# Side-chain replacements in a minibinder against an ArsR family regulator

The target is an ArsR family transcriptional regulator from Betaproteobacteria.

Target sequence: MITDIDFFNVLSDETRRRMLSLLLTEDELSVCELCHAVDCAQPKVSRHLAKMRQSKLLAVRRDGVWMYYRINPQLPAWAFKIVQLMAQAGESTQLLVRDRNRLLSMPDRPVRETRPTAPTTVTPMQPRVAGNTATVFDAGVRLVR

Starting binder sequence: SEEELIKQLANIFKDILESGKIDVKSFAKELGEIFAEMTGSSDEKKFEDAFYSILKKYKEKNQ

The two are predicted to dock like this:
Amino acid sequence: MITDIDFFNVLSDETRRRMLSLLLTEDELSVCELCHAVDCAQPKVSRHLAKMRQSKLLAVRRDGVWMYYRINPQLPAWAFKIVQLMAQAGESTQLLVRDRNRLLSMPDRPVRETRPTAPTTVTPMQPRVAGNTATVFDAGVRLVR
Amino acid sequence: SEEELIKQLANIFKDILESGKIDVKSFAKELGEIFAEMTGSSDEKKFEDAFYSILKKYKEKNQ
């Protein structure tokens, strides 16, 4: 669980705040999408992402050849609320509007394999989460329904 | 060091206040509620007043 000290240290950097704002609206983004959106070289973005992952602010998953980052679904409520408030407050600023426009106009964005479940087939059966979407622990669902 | 965390969080929003149109009073109330939850305090008003004092100065400087 992220500590309050680590959380505020991570948020002190403008580039990291910009990436968090994008991740809040896009759910998950690859390293190359983040680099393009904030117009920043990959080595620097990767170091920022490593810091946010080490603090447990972000989680990462692999999908094919791509690594995707997301806001950690296990963030405490206060931390998530601060990220939401930050993104909401800044959404009309010139900087964040530019970042979002760059992302939306990016050529050759990685295409996620669409999978409500698995991109390959084997486990298409339902024994899994099919049992109850309302009970999944993922980040988007604080509501039971 | 609640005082230090309050200053850090308020400072994050300084740049946003400079470039956005934000109701400082309602923003301070939301921050105060979150900070009370984070610290387990029942005194939301204390934090709201602290945030409002800082954020109000940021907005006045940028006007």

All structures and binding outcomes here are a model's in silico predictions, not measurements.

## Step 1

Q: How does the starting binder, the first reference, respond to Phe35→Asp/Glu37→Lys in helix 2?

A: Predicted binding is far weaker, so the reference stands. Binder Phe35 only grazes target Phe8, while Glu37 forms a salt bridge with target Lys81. The variant cannot be placed reliably on the target. Lysine may repel Lys81, and aspartate may disturb a nonpolar environment, but the two effects cannot be separated.

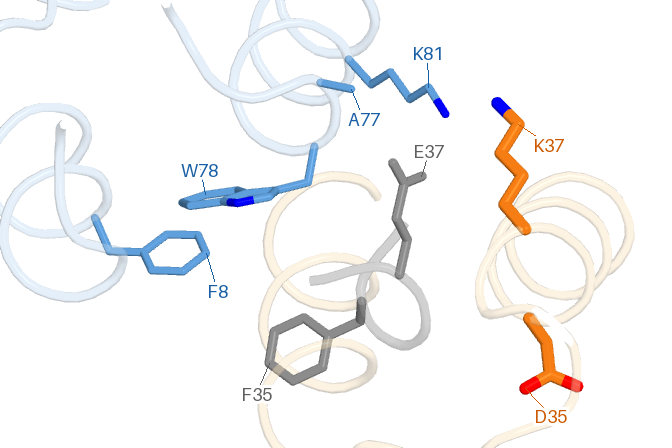
Phe35→Asp/Glu37→Lys overlaid on the reference pose, with old side chains gray, new ones orange, and target Phe8, Ala77, Trp78 and Lys81 blue. These views use one predicted model apiece and draw its polar contacts as dashes; the text follows the consensus of the predictions, so the two can differ.

## Step 2

Q: What does Leu31→Phe, in the binder's helix 2, do?

A: It brings a large predicted loss and is dropped. Both side chains rest against target Leu85, and elsewhere binder Asp15 is no longer near the like charge of target Glu14. Neither observation explains the loss. Possibly the rigid ring fits poorly in a space suited to leucine.

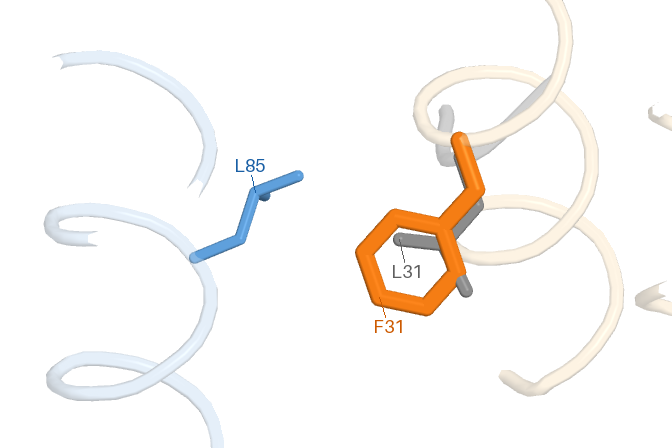
Leu31→Phe beside target Leu85.

## Step 3

Q: How does Glu30→Met/Met38→Leu, also in helix 2, compare with the reference?

A: By the model, this variant is much less likely to bind, and it is discarded. In the reference, binder Glu30 lies against target Leu85, and Met38 against target Phe8 and Trp78. No dependable bound arrangement emerges for the variant. Losing either glutamate's charge or methionine's flexibility could be responsible.

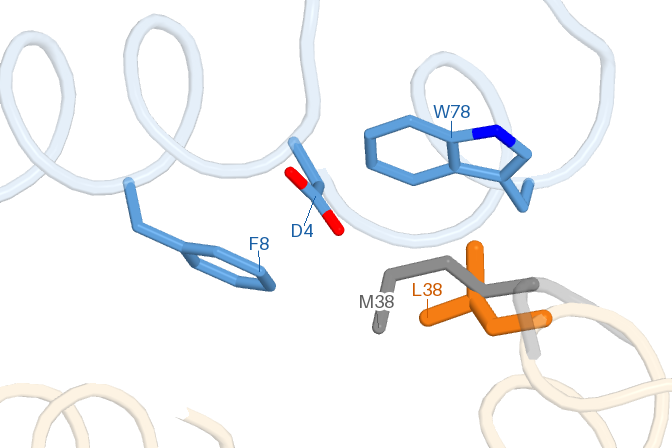
Met38→Leu superimposed on the reference pose, with target Asp4, Phe8 and Trp78.

## Step 4

Q: What follows from Thr39→Gln, further along helix 2?

A: Predicted affinity decreases sharply, so threonine stays. Binder Thr39 has no consistent contact with the target, yet with glutamine the model cannot settle on a complex. The contacts offer no explanation, though threonine might help maintain the binder's own shape.

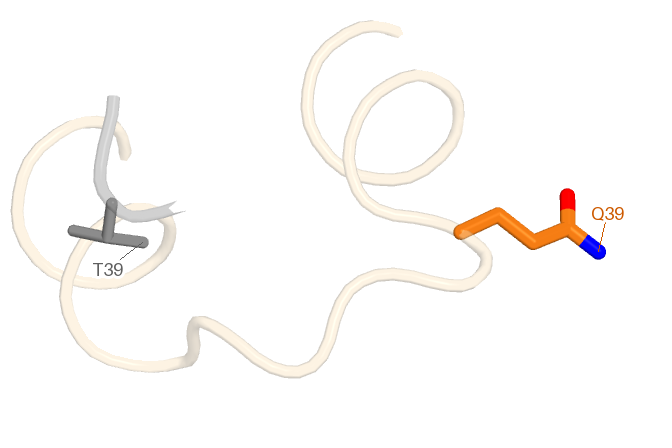
Thr39→Gln overlaid on the reference pose, with no target residue near enough to draw.

## Step 5

Q: In the binder's helix 1, what is the effect of Gln8→Leu?

A: The replacement is predicted to be harmless but no improvement, and it is not kept. Binder Gln8 brushes target Phe8 and Asn9, whereas leucine packs against that phenylalanine. A closer nonpolar contact with this one ring appears insufficient for a gain.

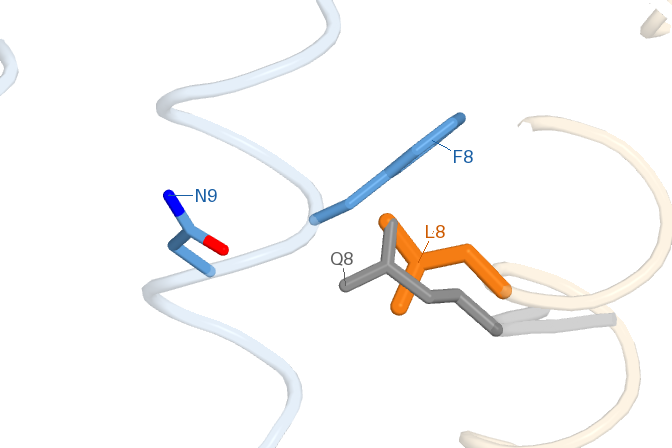
Gln8→Leu with target Phe8 and Asn9.

## Step 6

Q: What happens with Ile16→Phe/Glu30→Ser, in helices 1 and 2 respectively?

A: Predicted binding is weaker, and the reference is unchanged. Binder Ile16 touches target Ala89 and Gly90, and phenylalanine adds target Met86 and Thr93. Meanwhile, the short Ser30 hardly reaches target Leu85, which Glu30 lay against. That loss may outweigh the ring's added contacts, but this step isolates neither replacement.

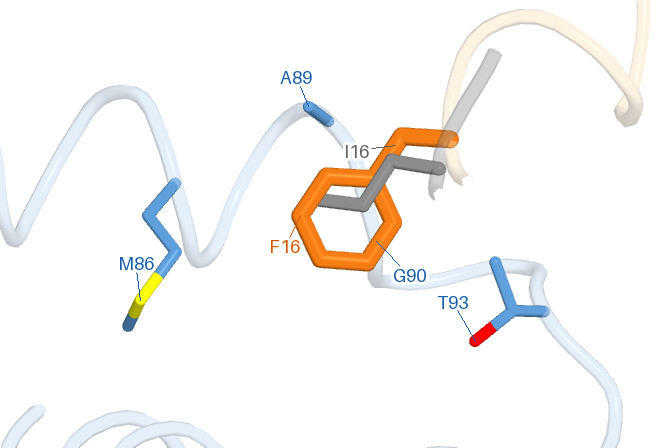
Ile16→Phe with target Met86, Ala89, Gly90 and Thr93.

## Step 7

Q: How does the binder fare with Glu30→Leu alone?

A: The result is a large predicted loss, so glutamate remains. Binder Glu30 packs against target Leu85, which makes leucine look like a natural partner, yet the variant has no trustworthy placement. Glutamate may suit this spot because its carbon stem can touch Leu85 while its charged tip stays in water.

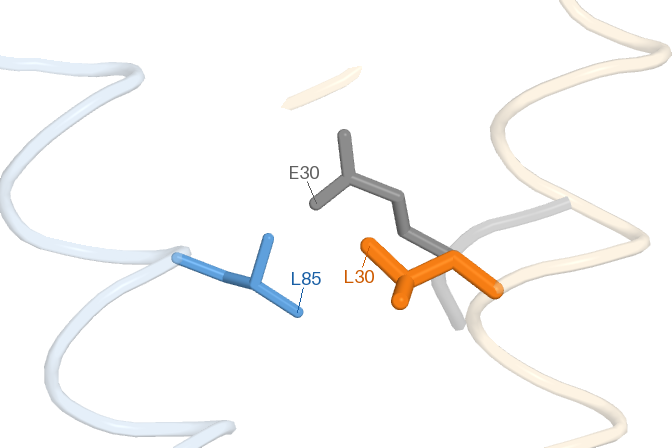
Glu30→Leu superimposed on the reference pose, beside target Leu85.

## Step 8

Q: What does the model make of Ile16→Tyr in helix 1?

A: Predicted affinity increases, and this design becomes the reference. Binder Tyr16 retains isoleucine's contacts with target Ala89 and Gly90 and also reaches target Met86. Alanine and glycine leave a shallow surface that a flat ring plausibly covers well. Phenylalanine made similar contacts in step 6, which casts suspicion on Glu30→Ser there, although tyrosine's hydroxyl could also matter.

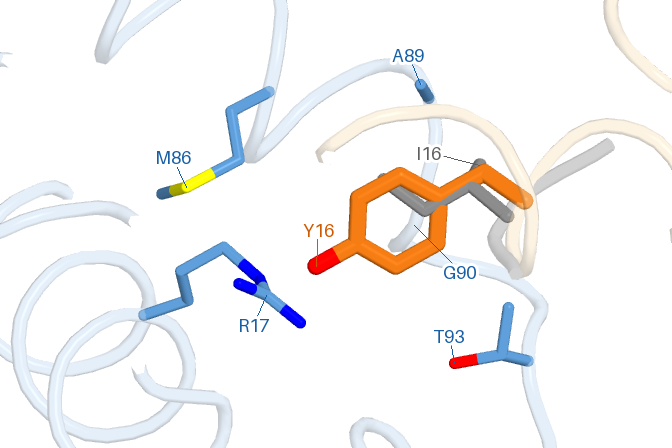
Ile16→Tyr with target Arg17, Met86, Ala89, Gly90 and Thr93.

## Step 9

Q: Where does Phe27→Leu/Met38→Ser, in helix 2, leave the design?

A: Predicted binding is about the same, and the reference stays. Binder Leu27 keeps phenylalanine's contact with target Leu85 but loses Ala89. Binder Met38 touched target Asp4, Phe8 and Trp78; serine gives up Phe8, keeps Trp78 and hydrogen-bonds to Asp4. Binder Tyr16 also gains a hydrogen bond to target Arg17. The new polar contacts may offset the lost packing.

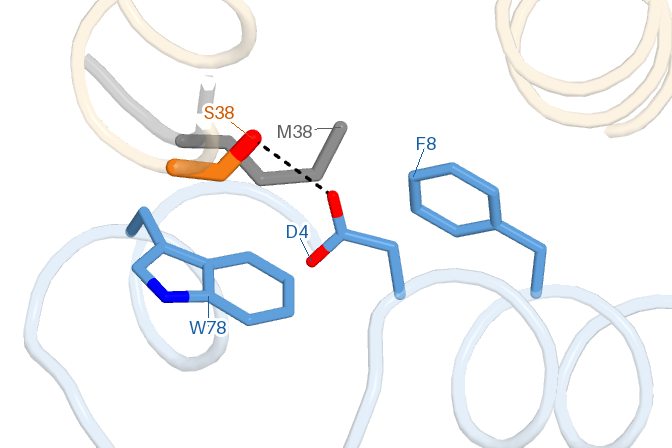
Met38→Ser with target Asp4, Phe8 and Trp78.

## Step 10

Q: What comes of the neighboring helix 2 replacements Glu30→Leu/Leu31→Ile?

A: The pair is predicted to be very harmful and is rejected. Both original binder residues lean on target Leu85, and the variant's position is too uncertain to assign contacts. Glu30→Leu alone caused a large predicted loss in step 7 and could account for this one, leaving the effect of Ile31 unknown.

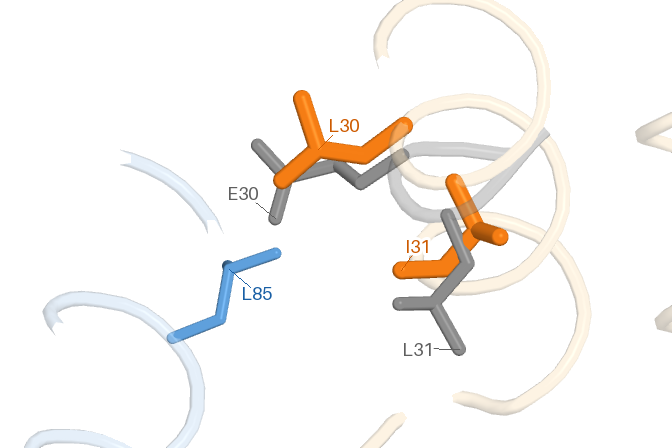
Glu30→Leu/Leu31→Ile beside target Leu85.

## Step 11

Q: Near the start of helix 1, what does Leu5→Ile do?

A: It makes the design less likely to bind, by the model, and is not retained. Binder Leu5 spans target Asp4, Ile5 and Phe8, while isoleucine meets only Phe8. The two side chains are equal in size, but isoleucine branches nearer the backbone, which probably limits its reach across this patch.

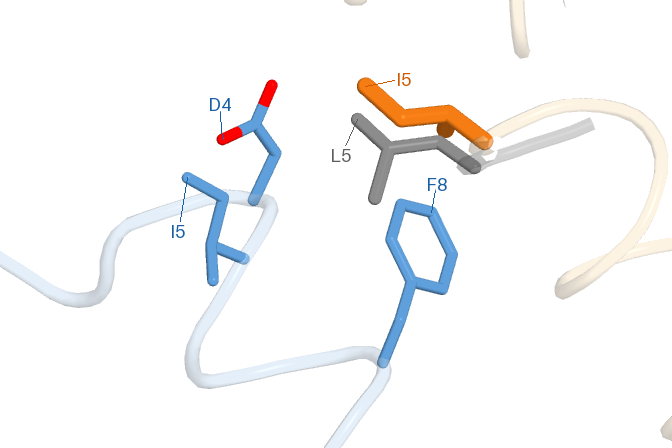
Leu5→Ile with target Asp4, Ile5 and Phe8.

## Step 12

Q: How does Ile34→Leu/Glu37→Ala in helix 2 turn out?

A: Predicted affinity falls steeply, and both replacements are dropped. Binder Ile34 nestles among target Trp78, Lys81 and Ile82, and binder Glu37 pairs with that same lysine. The model finds no convincing complex for the variant. Altered branching, the missing salt bridge or both may be the cause.

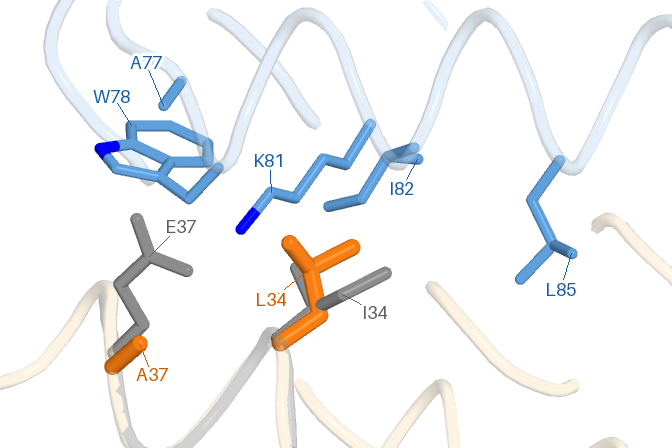
Ile34→Leu/Glu37→Ala overlaid on the reference pose, with target Ala77, Trp78, Lys81, Ile82 and Leu85.

## Step 13

Q: What is predicted for Phe27→Trp/Glu37→Thr, again in helix 2?

A: A predicted loss leaves the reference in place. Binder Trp27 keeps the contact with target Ala89 but not Leu85, and Thr37 finds no lasting partner to replace the salt bridge with target Lys81. Binder Tyr16 gains its hydrogen bond to target Arg17 without rescuing the design. Every variant lacking Glu37 has fared worse, suggesting that the bridge matters, though each carried a second replacement.

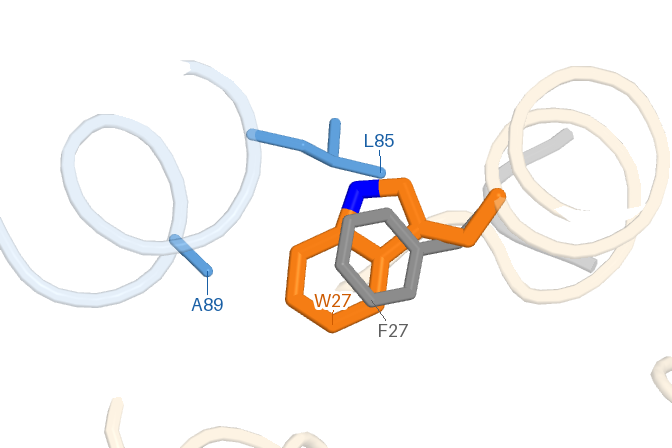
Phe27→Trp with target Leu85 and Ala89.

## Step 14

Q: What happens at the same binder position with Phe27→Ala?

A: Predicted affinity is essentially unchanged, and the reference keeps phenylalanine. The ring lay against target Leu85 and Ala89, whereas alanine only skims Leu85. The hydrogen bond from binder Tyr16 to target Arg17 appears again. Either the ring contributes little despite its contacts, or that bond compensates for its removal.

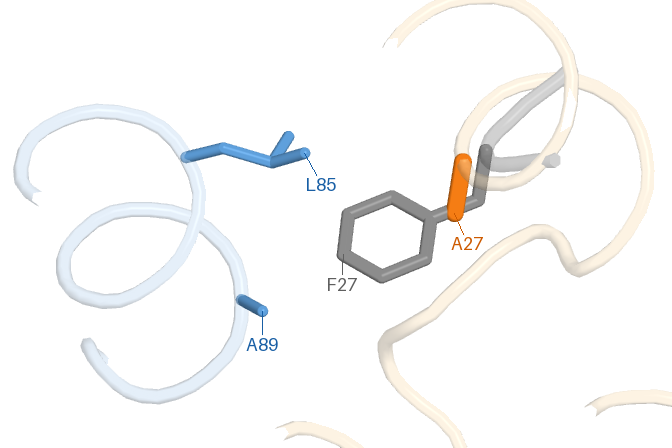
Phe27→Ala with target Leu85 and Ala89.

## Step 15

Q: Back in helix 1, how does Gln8→Met fare?

A: It yields a predicted gain and is carried into the new reference. In the outgoing reference, binder Gln8 hydrogen-bonds to target Asn9. Methionine trades that bond for packing against target Ile5, Phe8 and Asn9. Leucine reached only Phe8 in step 5, so the longer, unbranched chain may be what helps.

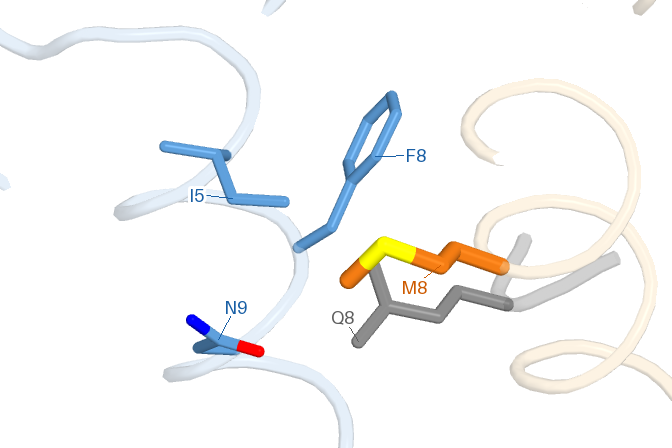
Gln8→Met with target Ile5, Phe8 and Asn9.

## Step 16

Q: What is the effect of Leu5→Lys/Lys56→Met, in helices 1 and 3 respectively?

A: Predicted binding is stronger, and both replacements enter the reference. Binder Lys5 preserves leucine's packing against target Asp4, Ile5 and Phe8 and adds a salt bridge to Asp4. Binder position 56 has no persistent target contact before or after. The new bridge is the likelier explanation, but neither replacement is tested alone.

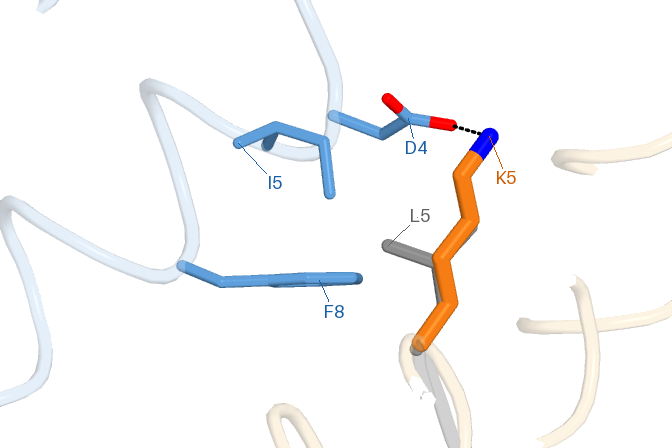
Leu5→Lys with target Asp4, Ile5 and Phe8.

## Step 17

Q: How does the binder respond to Lys5→Trp in helix 1?

A: By the model it is far less likely to bind, so lysine stays. Tryptophan still touches target Ile5 and Phe8 but loses both the packing and the salt bridge with target Asp4. Binder Met8 also loses target Ile5, and binder Met38 loses target Asp4, suggesting that the bulky ring unsettles neighboring contacts.

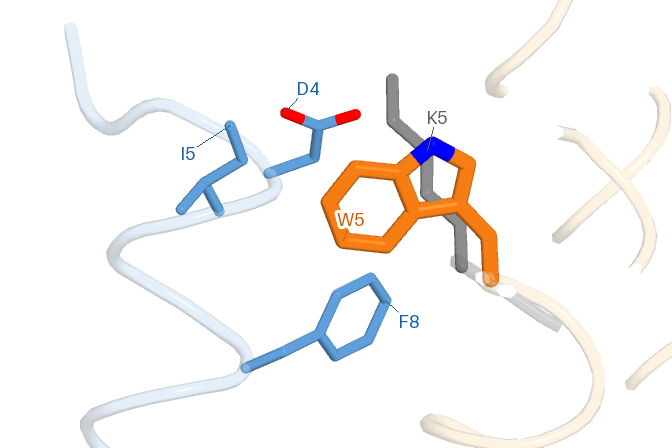
Lys5→Trp with target Asp4, Ile5 and Phe8.

## The final design and what the target favors

The best design is the reference from step 16. It carries Leu5→Lys/Gln8→Met/Ile16→Tyr/Lys56→Met, its interface is modelled with confidence, and its predicted binding is far stronger than that of the start.

Final sequence: SEEEKIKMLANIFKDYLESGKIDVKSFAKELGEIFAEMTGSSDEKKFEDAFYSILMKYKEKNQ

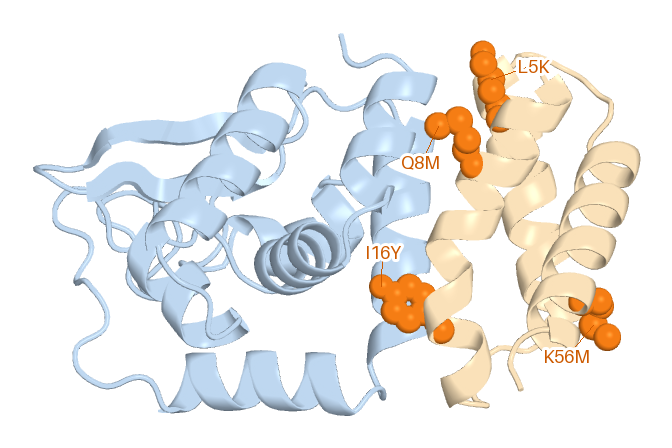
The whole final complex, with the target pale blue, the binder pale orange and side chains that differ from the start as orange spheres.

The predictions favor a largely nonpolar binder face with a few matched charges. In helix 1, Leu9, Ile12 and Phe13 together cover target Phe8, Leu11, Ile82, Leu85, Met86 and Ala89, and binder loop residue Ile22 also meets Ala89. These binder positions were not varied.

At the target's Asp4, Ile5 and Phe8 patch, the model prefers long, flexible binder side chains: methionine at 8 and, apparently, lysine at 5. At binder position 16 it favors tyrosine, which covers target Met86, Ala89 and Gly90. In the final complex, target Arg17 forms a hydrogen bond with this tyrosine and a salt bridge with binder Asp15.

In helix 2, the predictions favor keeping Glu30 and Leu31 against target Leu85, and probably Ile34 against target Trp78, Lys81 and Ile82, with Glu37 paired to Lys81. Binder position 27 tolerates smaller residues, and position 38 accepts serine, at least alongside Leu27.

The binder replacements to avoid, by the model, are isoleucine or tryptophan at 5, leucine at 30, phenylalanine at 31 and glutamine at 39. Removing the negative charge at 37 also looks risky.